# Fitting a nanobody to an ABM domain

An arginine reaches out from a β-strand of our target, an ABM domain-containing protein, bringing a positive charge to a site built from strands, helices and loops. Facing it is a nanobody, whose substitutions are each tried on the best design so far, the baseline.

Target sequence: MNRKAIEMYVVRRWYKTKPGEARRVATLVHRQAQAYHEAGQRGEFRVSYNSYTLPGDQDVVCLEWTDKTLETPTREGHTLPSEALKLGGEVRKLIESQRIEFLELLTIEKFQE

Starting nanobody: QVQLQESGGGLVQPGGSLTLSCAASGYTFSLYASGWFRQAPGKENEGVAAISKRGGGTTYADSVKGRFTISRDNAKDTVYLRMNSLKPEDTAIYYCASGYDNILDESEYDYWGQGTQVTVSS

Predicted complex (target, then binder):
């Protein structure tokens, strides 16, 4: 196993949507993340939401991915996918706020006995 | 609480220079990419420059390449935008932002400052 390939971090972006918009925002967020993924700029991800059908905070969307290093490469000469930019603009019209959180993945070698 | 505070804006003549600063607090600034965005009257928000968390990666909008330089000082929790050869079309409110990646897409930035006005009058 290549040690550099082991995921080390979990990254979550939370969106607080306008009332009733959670599923629509989740759809747009998924399509945006997929466009970046297909452009080689984002790894595997998943999107979840709560729209008045589950306990907890309502009108929320979570975009989640894992990362090995949290390092960002130099982006010289790269064109951003125009579809991802357009979808991001649509998301911003339907949310009240967003935030990001970072967690370290607990692996066996990090156990504290 | 996460806070980003821009400073250094003002009125400048065409061809002049300004350096904007953005002081961060309430989070671990050195773990985030930073960017500068601007919004001119009646226009959409536009990415200007972004820098990776360690400073090794930068991205610039084509309209500012060669004139603007983004930099950061992680010991002072501050990101800078040095603006040279300013033009009237650079007039805008400039916002600093923090996010996961040094991509010039405003939707990928999660924490935002209040903005500082830059006016280049001819």
């Amino acid at each position: 196993m290549n040690r550099k390939a082991i995921e080390m971090y979990v990254v979550r972006r939370w969106y607080k949507t306008k009332p009733g918009e959670a599923r629509r925002v989740a759809t747009l967020v998924h399509r945006q993340a997929q466009a970046y993924h297909e452009a080689g700029q984002r790894g595997e991800f998943r999107v979840s939401y709560n729209s008045y059908t589950l306990p907890g905070d309502q009108d929320v969307v979570c975009l989640e991915w894992t990362d090995k290093t949290l390092e960002t490469p130099t982006r010289e000469g790269h064109t951003l996918p125009s579809e991802a930019l357009k979808l991001g603009g649509e998301v911003r019209k339907l949310i009240e706020s967003q935030r990001i959180e970072f967690l370290e993945l607990l692996t066996i070698e990090k156990f504290q006995e | 609480q996460v806070q980003l505070q821009e400073s250094g804006g003002g009125l400048v003549q065409p061809g002049g220079s300004l350096t904007l600063s953005c002081a961060a607090s309430g989070y671990t600034f050195s773990l985030y990419a930073s960017g500068w965005f601007r919004q001119a009257p009646g226009k959409e928000n536009e990415g200007v420059a972004a820098i990776s968390k360690r400073g090794g990666g930068t991205t610039y909008a084509d309209s500012v390449k060669g004139r603007f330089t983004i930099s950061r000082d992680n010991a002072k929790d501050t990101v800078y935008l040095r603006m040279n050869s300013l033009k009237p079309e650079d007039t805008a409110i400039y916002y600093c932002a923090s996010g996961y990646d040094n991509i010039l897409d405003e939707s990928e930035y999660d924490y935002w400052g209040q903005g500082t006005q830059v006016t280049v009058s001819s």

All structures and binding outcomes here are computed predictions, with no experiments behind them. Residues are numbered sequentially along each chain, without an antibody numbering scheme.

## Round 1: D110K

The binder bearing D110K is predicted to engage the target far less tightly than the baseline. In the binder's CDR3 loop, Asp110 forms a salt bridge with that strand arginine, target Arg13, and a hydrogen bond with target Gln98. Lysine yields no reliable pose, plausibly because it sets one positive charge against another. Asp110 stays.

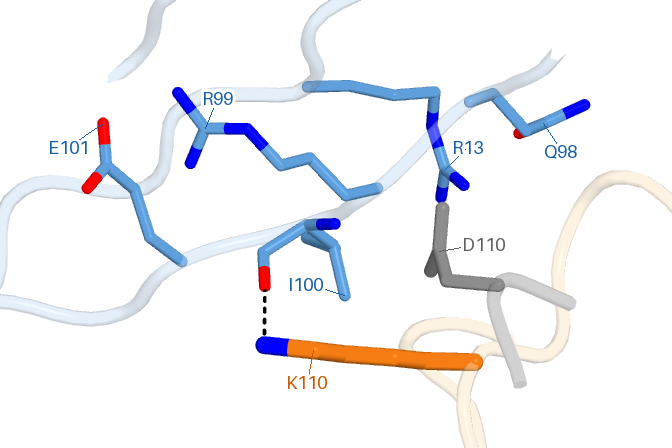
D110K near target Arg13, Gln98, Arg99 and Ile100, with the old side chain gray, the new one orange and target residues blue. These views use one predicted model apiece and draw its polar contacts as dashes; a bond that most other predictions lack is treated as absent in the text.

## Round 2: G57P

The G57P variant's predicted engagement remains about steady. Gly57, in CDR2, only grazes target Thr74. Proline rests against target Pro73, and binder Ser52 picks up target Thr72, but these contacts bring no clear benefit. The baseline keeps glycine.

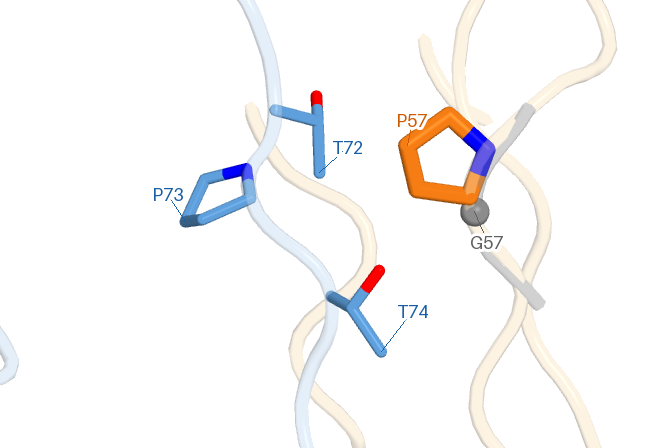
G57P beside target Thr72, Pro73 and Thr74.

## Round 3: N102Y and S107G

Following N102Y and S107G, the nanobody is expected to bind more tightly. In CDR3, Asn102 touches and hydrogen-bonds to target Arg75. The larger tyrosine lies against target Thr72, Thr74 and Arg75, bonding to the arginine's backbone.

Meanwhile, glycine gives up Ser107's contacts with target Gln32, Gly88 and Arg92, but keeps the backbone hydrogen bond to target Gln98. Broader packing at 102 or less crowding at 107 could explain the gain, and this round cannot separate them. Both enter the baseline.

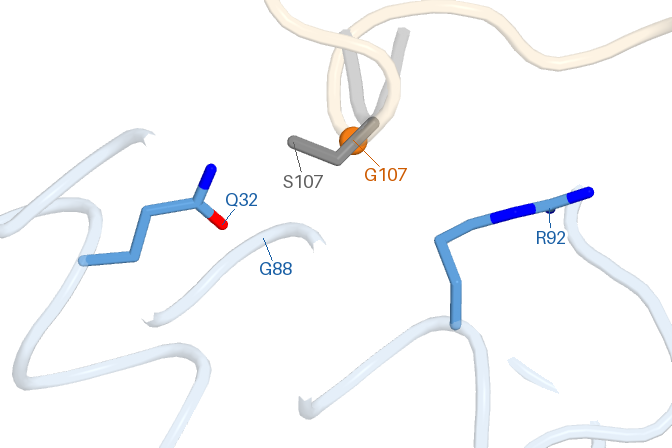
S107G with target Gln32, Gly88 and Arg92.

## Round 4: D105K

The D105K variant's modelled binding falls far below the baseline's. Asp105, in CDR3, hydrogen-bonds to Gln32 and Tyr36 on a target helix and nestles against target Leu85. With lysine, no convincing complex emerges. A short carboxylate can accept hydrogen bonds from both polar partners, a job that a long, positive side chain probably cannot take over. Aspartate is retained.

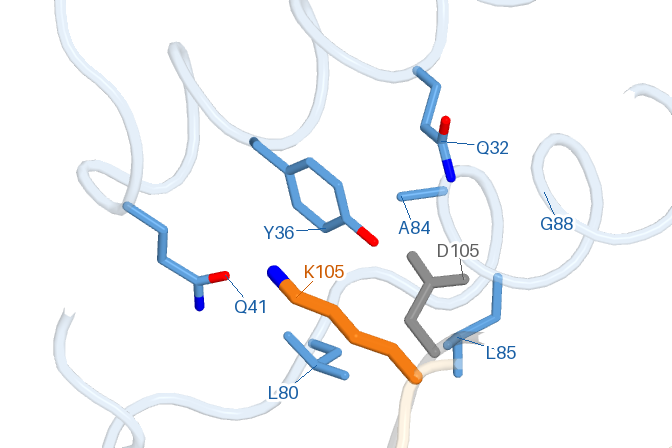
D105K among target Gln32, Tyr36, Leu80 and Leu85.

## Round 5: D101T

D101T is worth a look because it impairs predicted binding. The binder's Asp101, also in CDR3, pairs with the charge of target Arg75 and leans on target Thr72. Neutral threonine merely brushes the target's Thr72 and Thr74. The missing salt bridge is the likeliest cause, and the substitution is dropped.

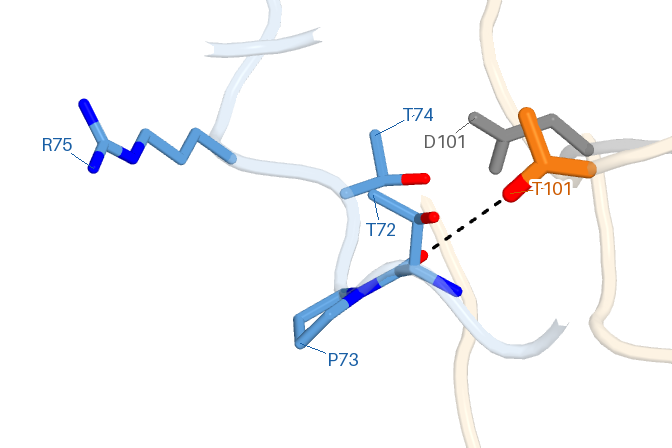
D101T next to the target loop from Thr72 to Arg75.

## Round 6: G107V

G107V sharply weakens binding in the prediction. Valine preserves Gly107's backbone hydrogen bond to target Gln98 and adds contact with target Gly88. However, binder Tyr111 loses touch with target Arg99, and binder Trp112 with target Arg92. A branched side chain so close to the target's helix may nudge the rest of CDR3 out of place. Glycine remains.

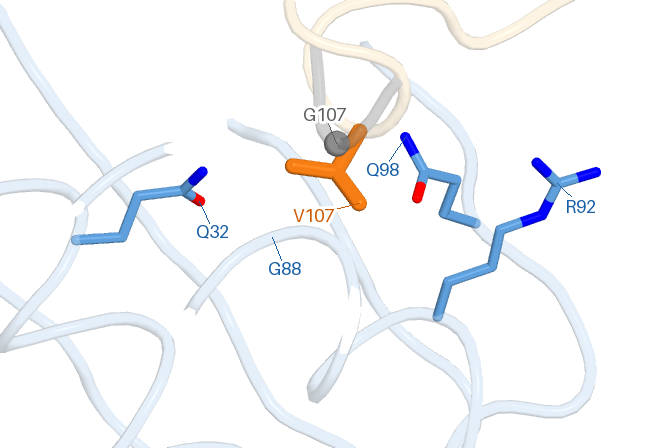
G107V with target Gln32, Gly88, Arg92 and Gln98.

## Round 7: D110H

The binder bearing D110H is expected to hold the target far less tightly than the baseline does. As with lysine, no dependable pose is found. Histidine is mostly neutral and cannot reproduce Asp110's salt bridge to target Arg13. Together, the two results suggest that this position needs a negative charge, so aspartate stays.

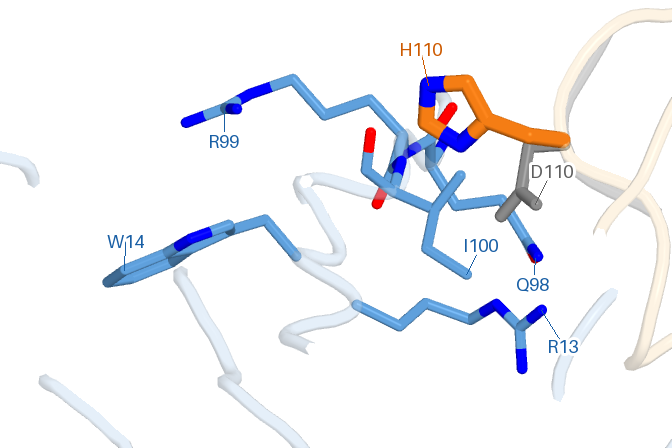
D110H, laid onto the earlier design's pose, near target Arg13, Gln98, Arg99 and Ile100.

## Round 8: Y32F

The Y32F variant's engagement with the target is predicted to intensify. The binder's Tyr32, in CDR1, packs against target Phe102. Without the hydroxyl, the ring reaches target Ile100 as well, although binder Asp105 loses its packing against target Tyr36. A purely nonpolar ring may sit more comfortably on these two hydrophobic strand residues. Phe32 joins the baseline.

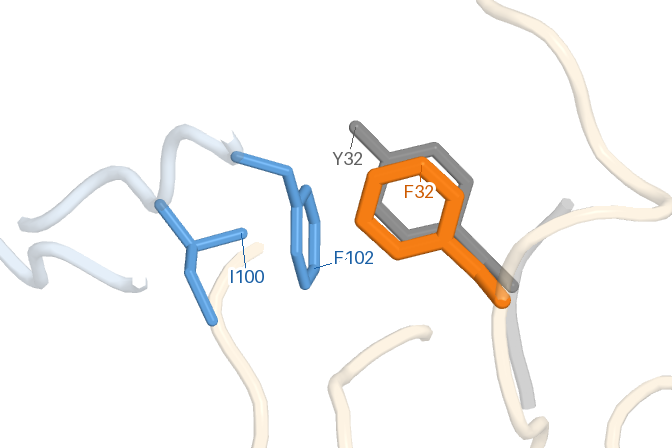
Y32F facing target Ile100 and Phe102.

## Round 9: R54K

Following R54K, the nanobody should bind about as tightly as the baseline, according to the prediction. Arg54, in CDR2, makes a salt bridge with target Glu71, whereas lysine keeps the charge but hardly reaches that partner. This particular bridge seems to contribute little. Arginine is left in place.

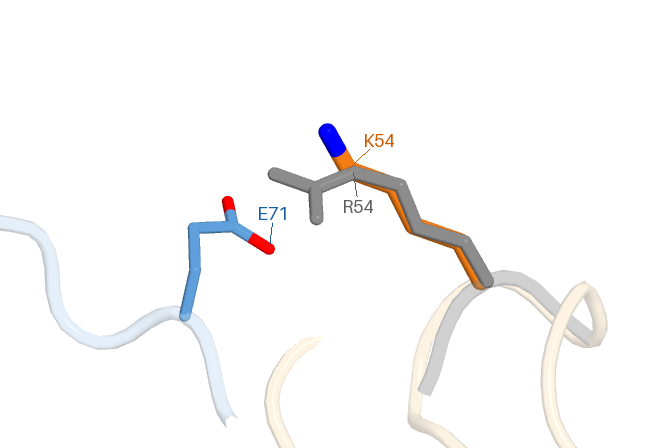
R54K opposite target Glu71.

## Round 10: Y102D

The Y102D variant's computed binding underperforms the baseline. Binder Tyr102 lies against target Arg75 and hydrogen-bonds to its backbone. Aspartate might look like a natural partner for arginine, yet it forms no salt bridge and only skims the target's Thr72, Pro73 and Arg75. Reach and packing surface appear to matter more here than charge, and tyrosine is kept.

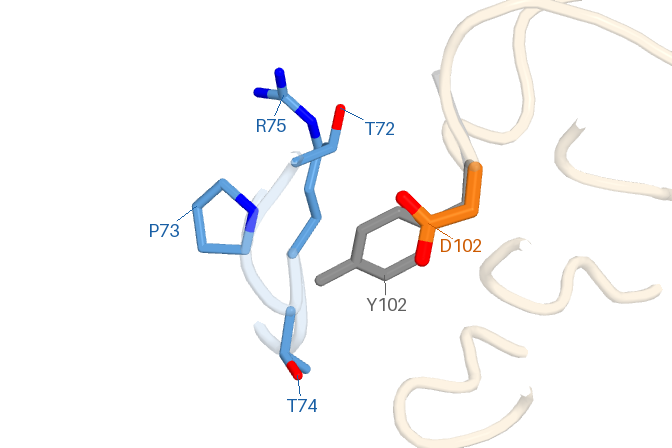
Y102D alongside target Thr72, Pro73, Thr74 and Arg75.

## Round 11: G107R

G107R severely impairs predicted binding. Gly107 holds target Gln98 through its backbone alone, and with arginine in its place there is no credible pose. Valine and arginine differ greatly in chemistry but both add bulk, which points to a shortage of room. The baseline keeps Gly107.

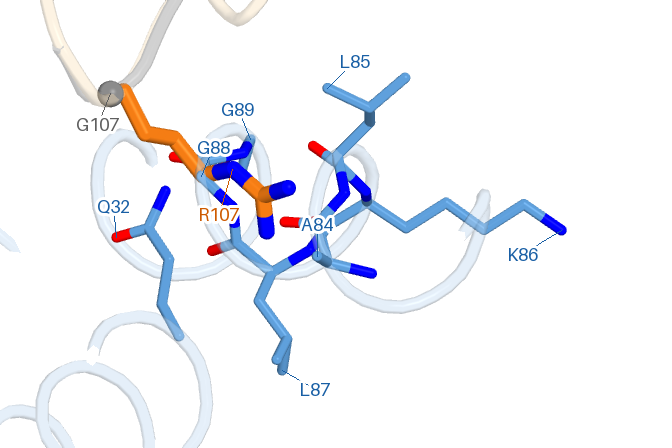
G107R, laid onto the earlier design's pose, near target Gln32 and the stretch from Ala84 to Gly89.

## Round 12: F32W and E106V

Together, F32W and E106V weaken modelled binding. Tryptophan touches the same target residues as binder Phe32, namely Ile100 and Phe102. In CDR3, valine keeps Glu106's contact with target Arg92 but loses target Gly89.

Elsewhere, binder Asp105 gains a salt bridge to target Arg92, while binder Tyr100, Ile103 and Asp110 each shed a packing contact. The bigger ring, the loss of an acid near arginine, or both could be responsible. Neither substitution is carried forward.

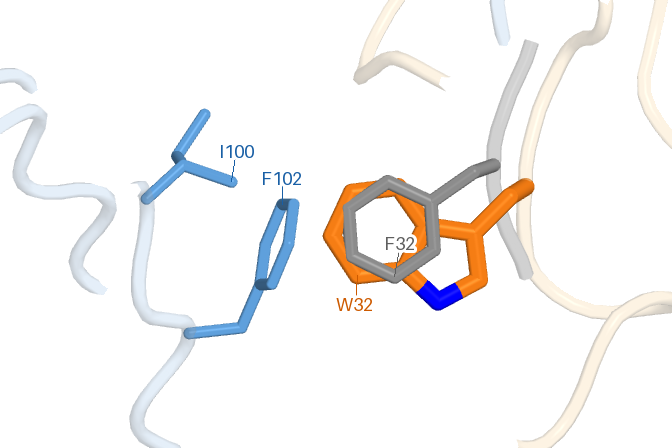
F32W against target Ile100 and Phe102.

## Round 13: D110E

The binder bearing D110E is predicted to engage the target more tightly than the baseline. Glutamate keeps the salt bridge to target Arg13 and still touches target Gln98, but gives up Asp110's hydrogen bond there and its packing on target Arg99 and Ile100.

Other contacts shift too. Binder Thr59 meets target Arg75, and binder Tyr100 bonds to the backbone of target Leu70, while binder Phe32 and Arg54 lose their partners. The longer acid may let the nanobody settle differently while preserving the charge pair, though the contacts alone do not explain the gain. Glu110 enters the baseline.

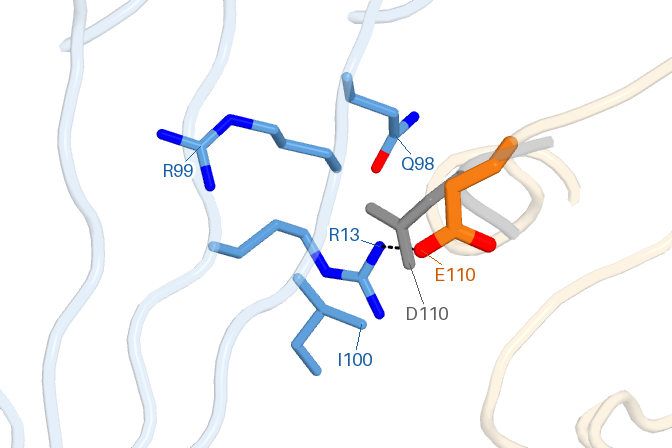
D110E with target Arg13, Gln98, Arg99 and Ile100.

## Round 14: Y100N

The Y100N variant's predicted engagement fades drastically. Binder Tyr100, in CDR3, spans the target's loop and strand, bonding to the backbone of Leu70 and packing against Thr72, Ile100 and Phe102. Asparagine gives no trustworthy pose. It can form hydrogen bonds, but presumably lacks the length and ring surface to bridge these partners. Tyrosine stays.

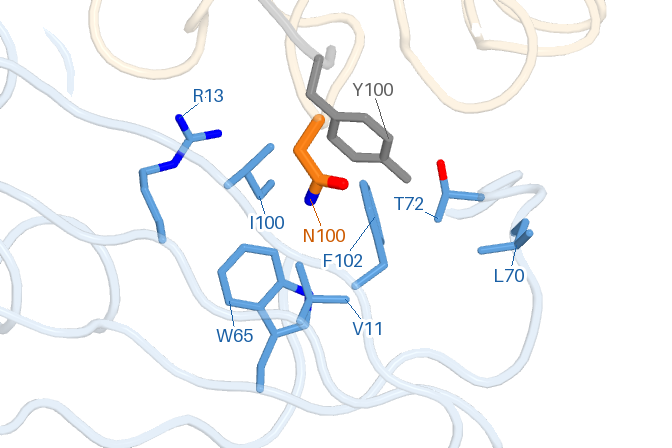
Y100N among target Leu70, Thr72, Ile100 and Phe102.

## Round 15: L104F

Following L104F, the nanobody is expected to bind far less tightly. Both leucine and phenylalanine make only glancing contact with target Leu80 and Leu85, so the local contacts do not account for the drop. Farther away, binder Glu44 loses its salt bridge to target Lys93, and binder Thr59 leaves target Arg75. The ring may disturb how CDR3 sits. Leu104 is retained.

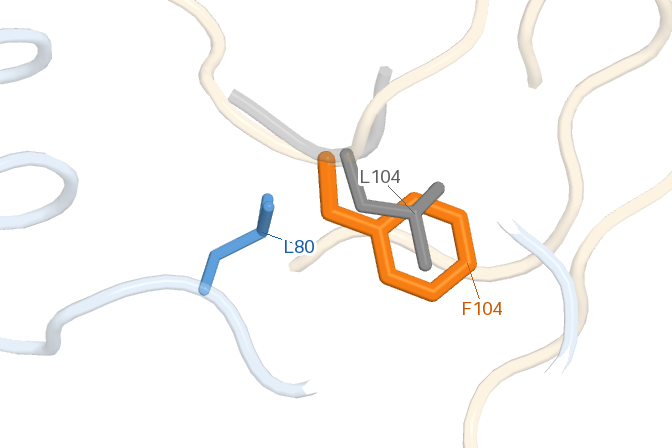
L104F near target Leu80.

## Round 16: Y100T

The Y100T variant's modelled binding greatly underperforms the baseline. Threonine still touches the target's Ile100 and Phe102, but loses the tyrosine's hold on target Leu70 and Thr72. As with asparagine, a short side chain seems unable to connect strand and loop. Binder Tyr100 remains.

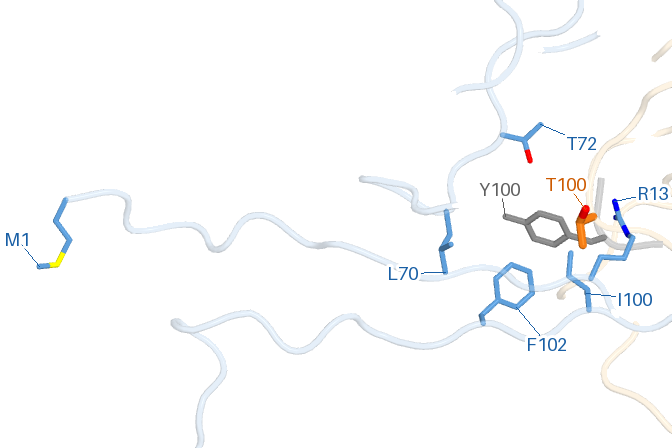
Y100T with target Leu70, Thr72, Ile100 and Phe102.

## The resulting design

The best design overall is the one from round 13. It carries Y32F, N102Y, S107G and D110E, and is predicted to bind far better than the starting nanobody, with a confidently modelled interface.

Final nanobody: QVQLQESGGGLVQPGGSLTLSCAASGYTFSLFASGWFRQAPGKENEGVAAISKRGGGTTYADSVKGRFTISRDNAKDTVYLRMNSLKPEDTAIYYCASGYDYILDEGEYEYWGQGTQVTVSS

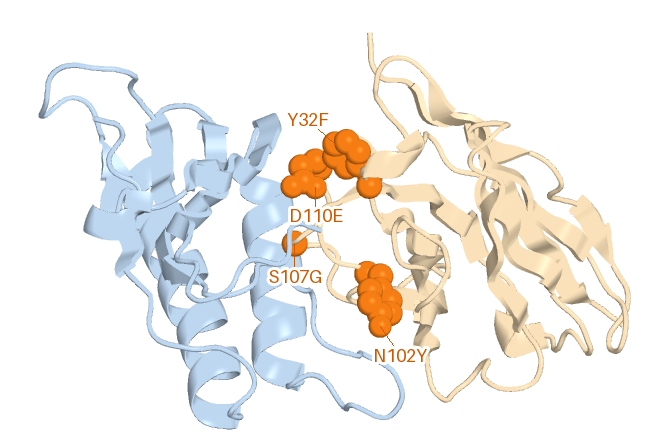
The whole final complex, with the target pale blue, the binder pale orange and side chains that differ from the start as orange spheres.

## What this target wants

The predictions favor an acidic CDR3 against this arginine-rich site. Binder position 110 needs an acid for target Arg13, with glutamate preferred. Binder Asp101 pairs with target Arg75, and binder Asp105 accepts hydrogen bonds from target Gln32 and Tyr36. The binder's Glu106 and Glu108 add salt bridges to target Arg92 and Arg42, although neither is tested alone.

They also favor tyrosine at binder position 100, spanning the target's loop and hydrophobic strand, and at 102, lying along target Arg75. Glycine suits binder position 107, where the backbone bonds to target Gln98. Phenylalanine beats tyrosine at binder position 32, though it makes no contact in the final model, and the substitutions tried at 54 and 57 matter little.

In the binder, the predictions argue against lysine at 105, lysine or histidine at 110, removing the charge at 101, short side chains at 100 or 102, bulk at 107 and phenylalanine at 104.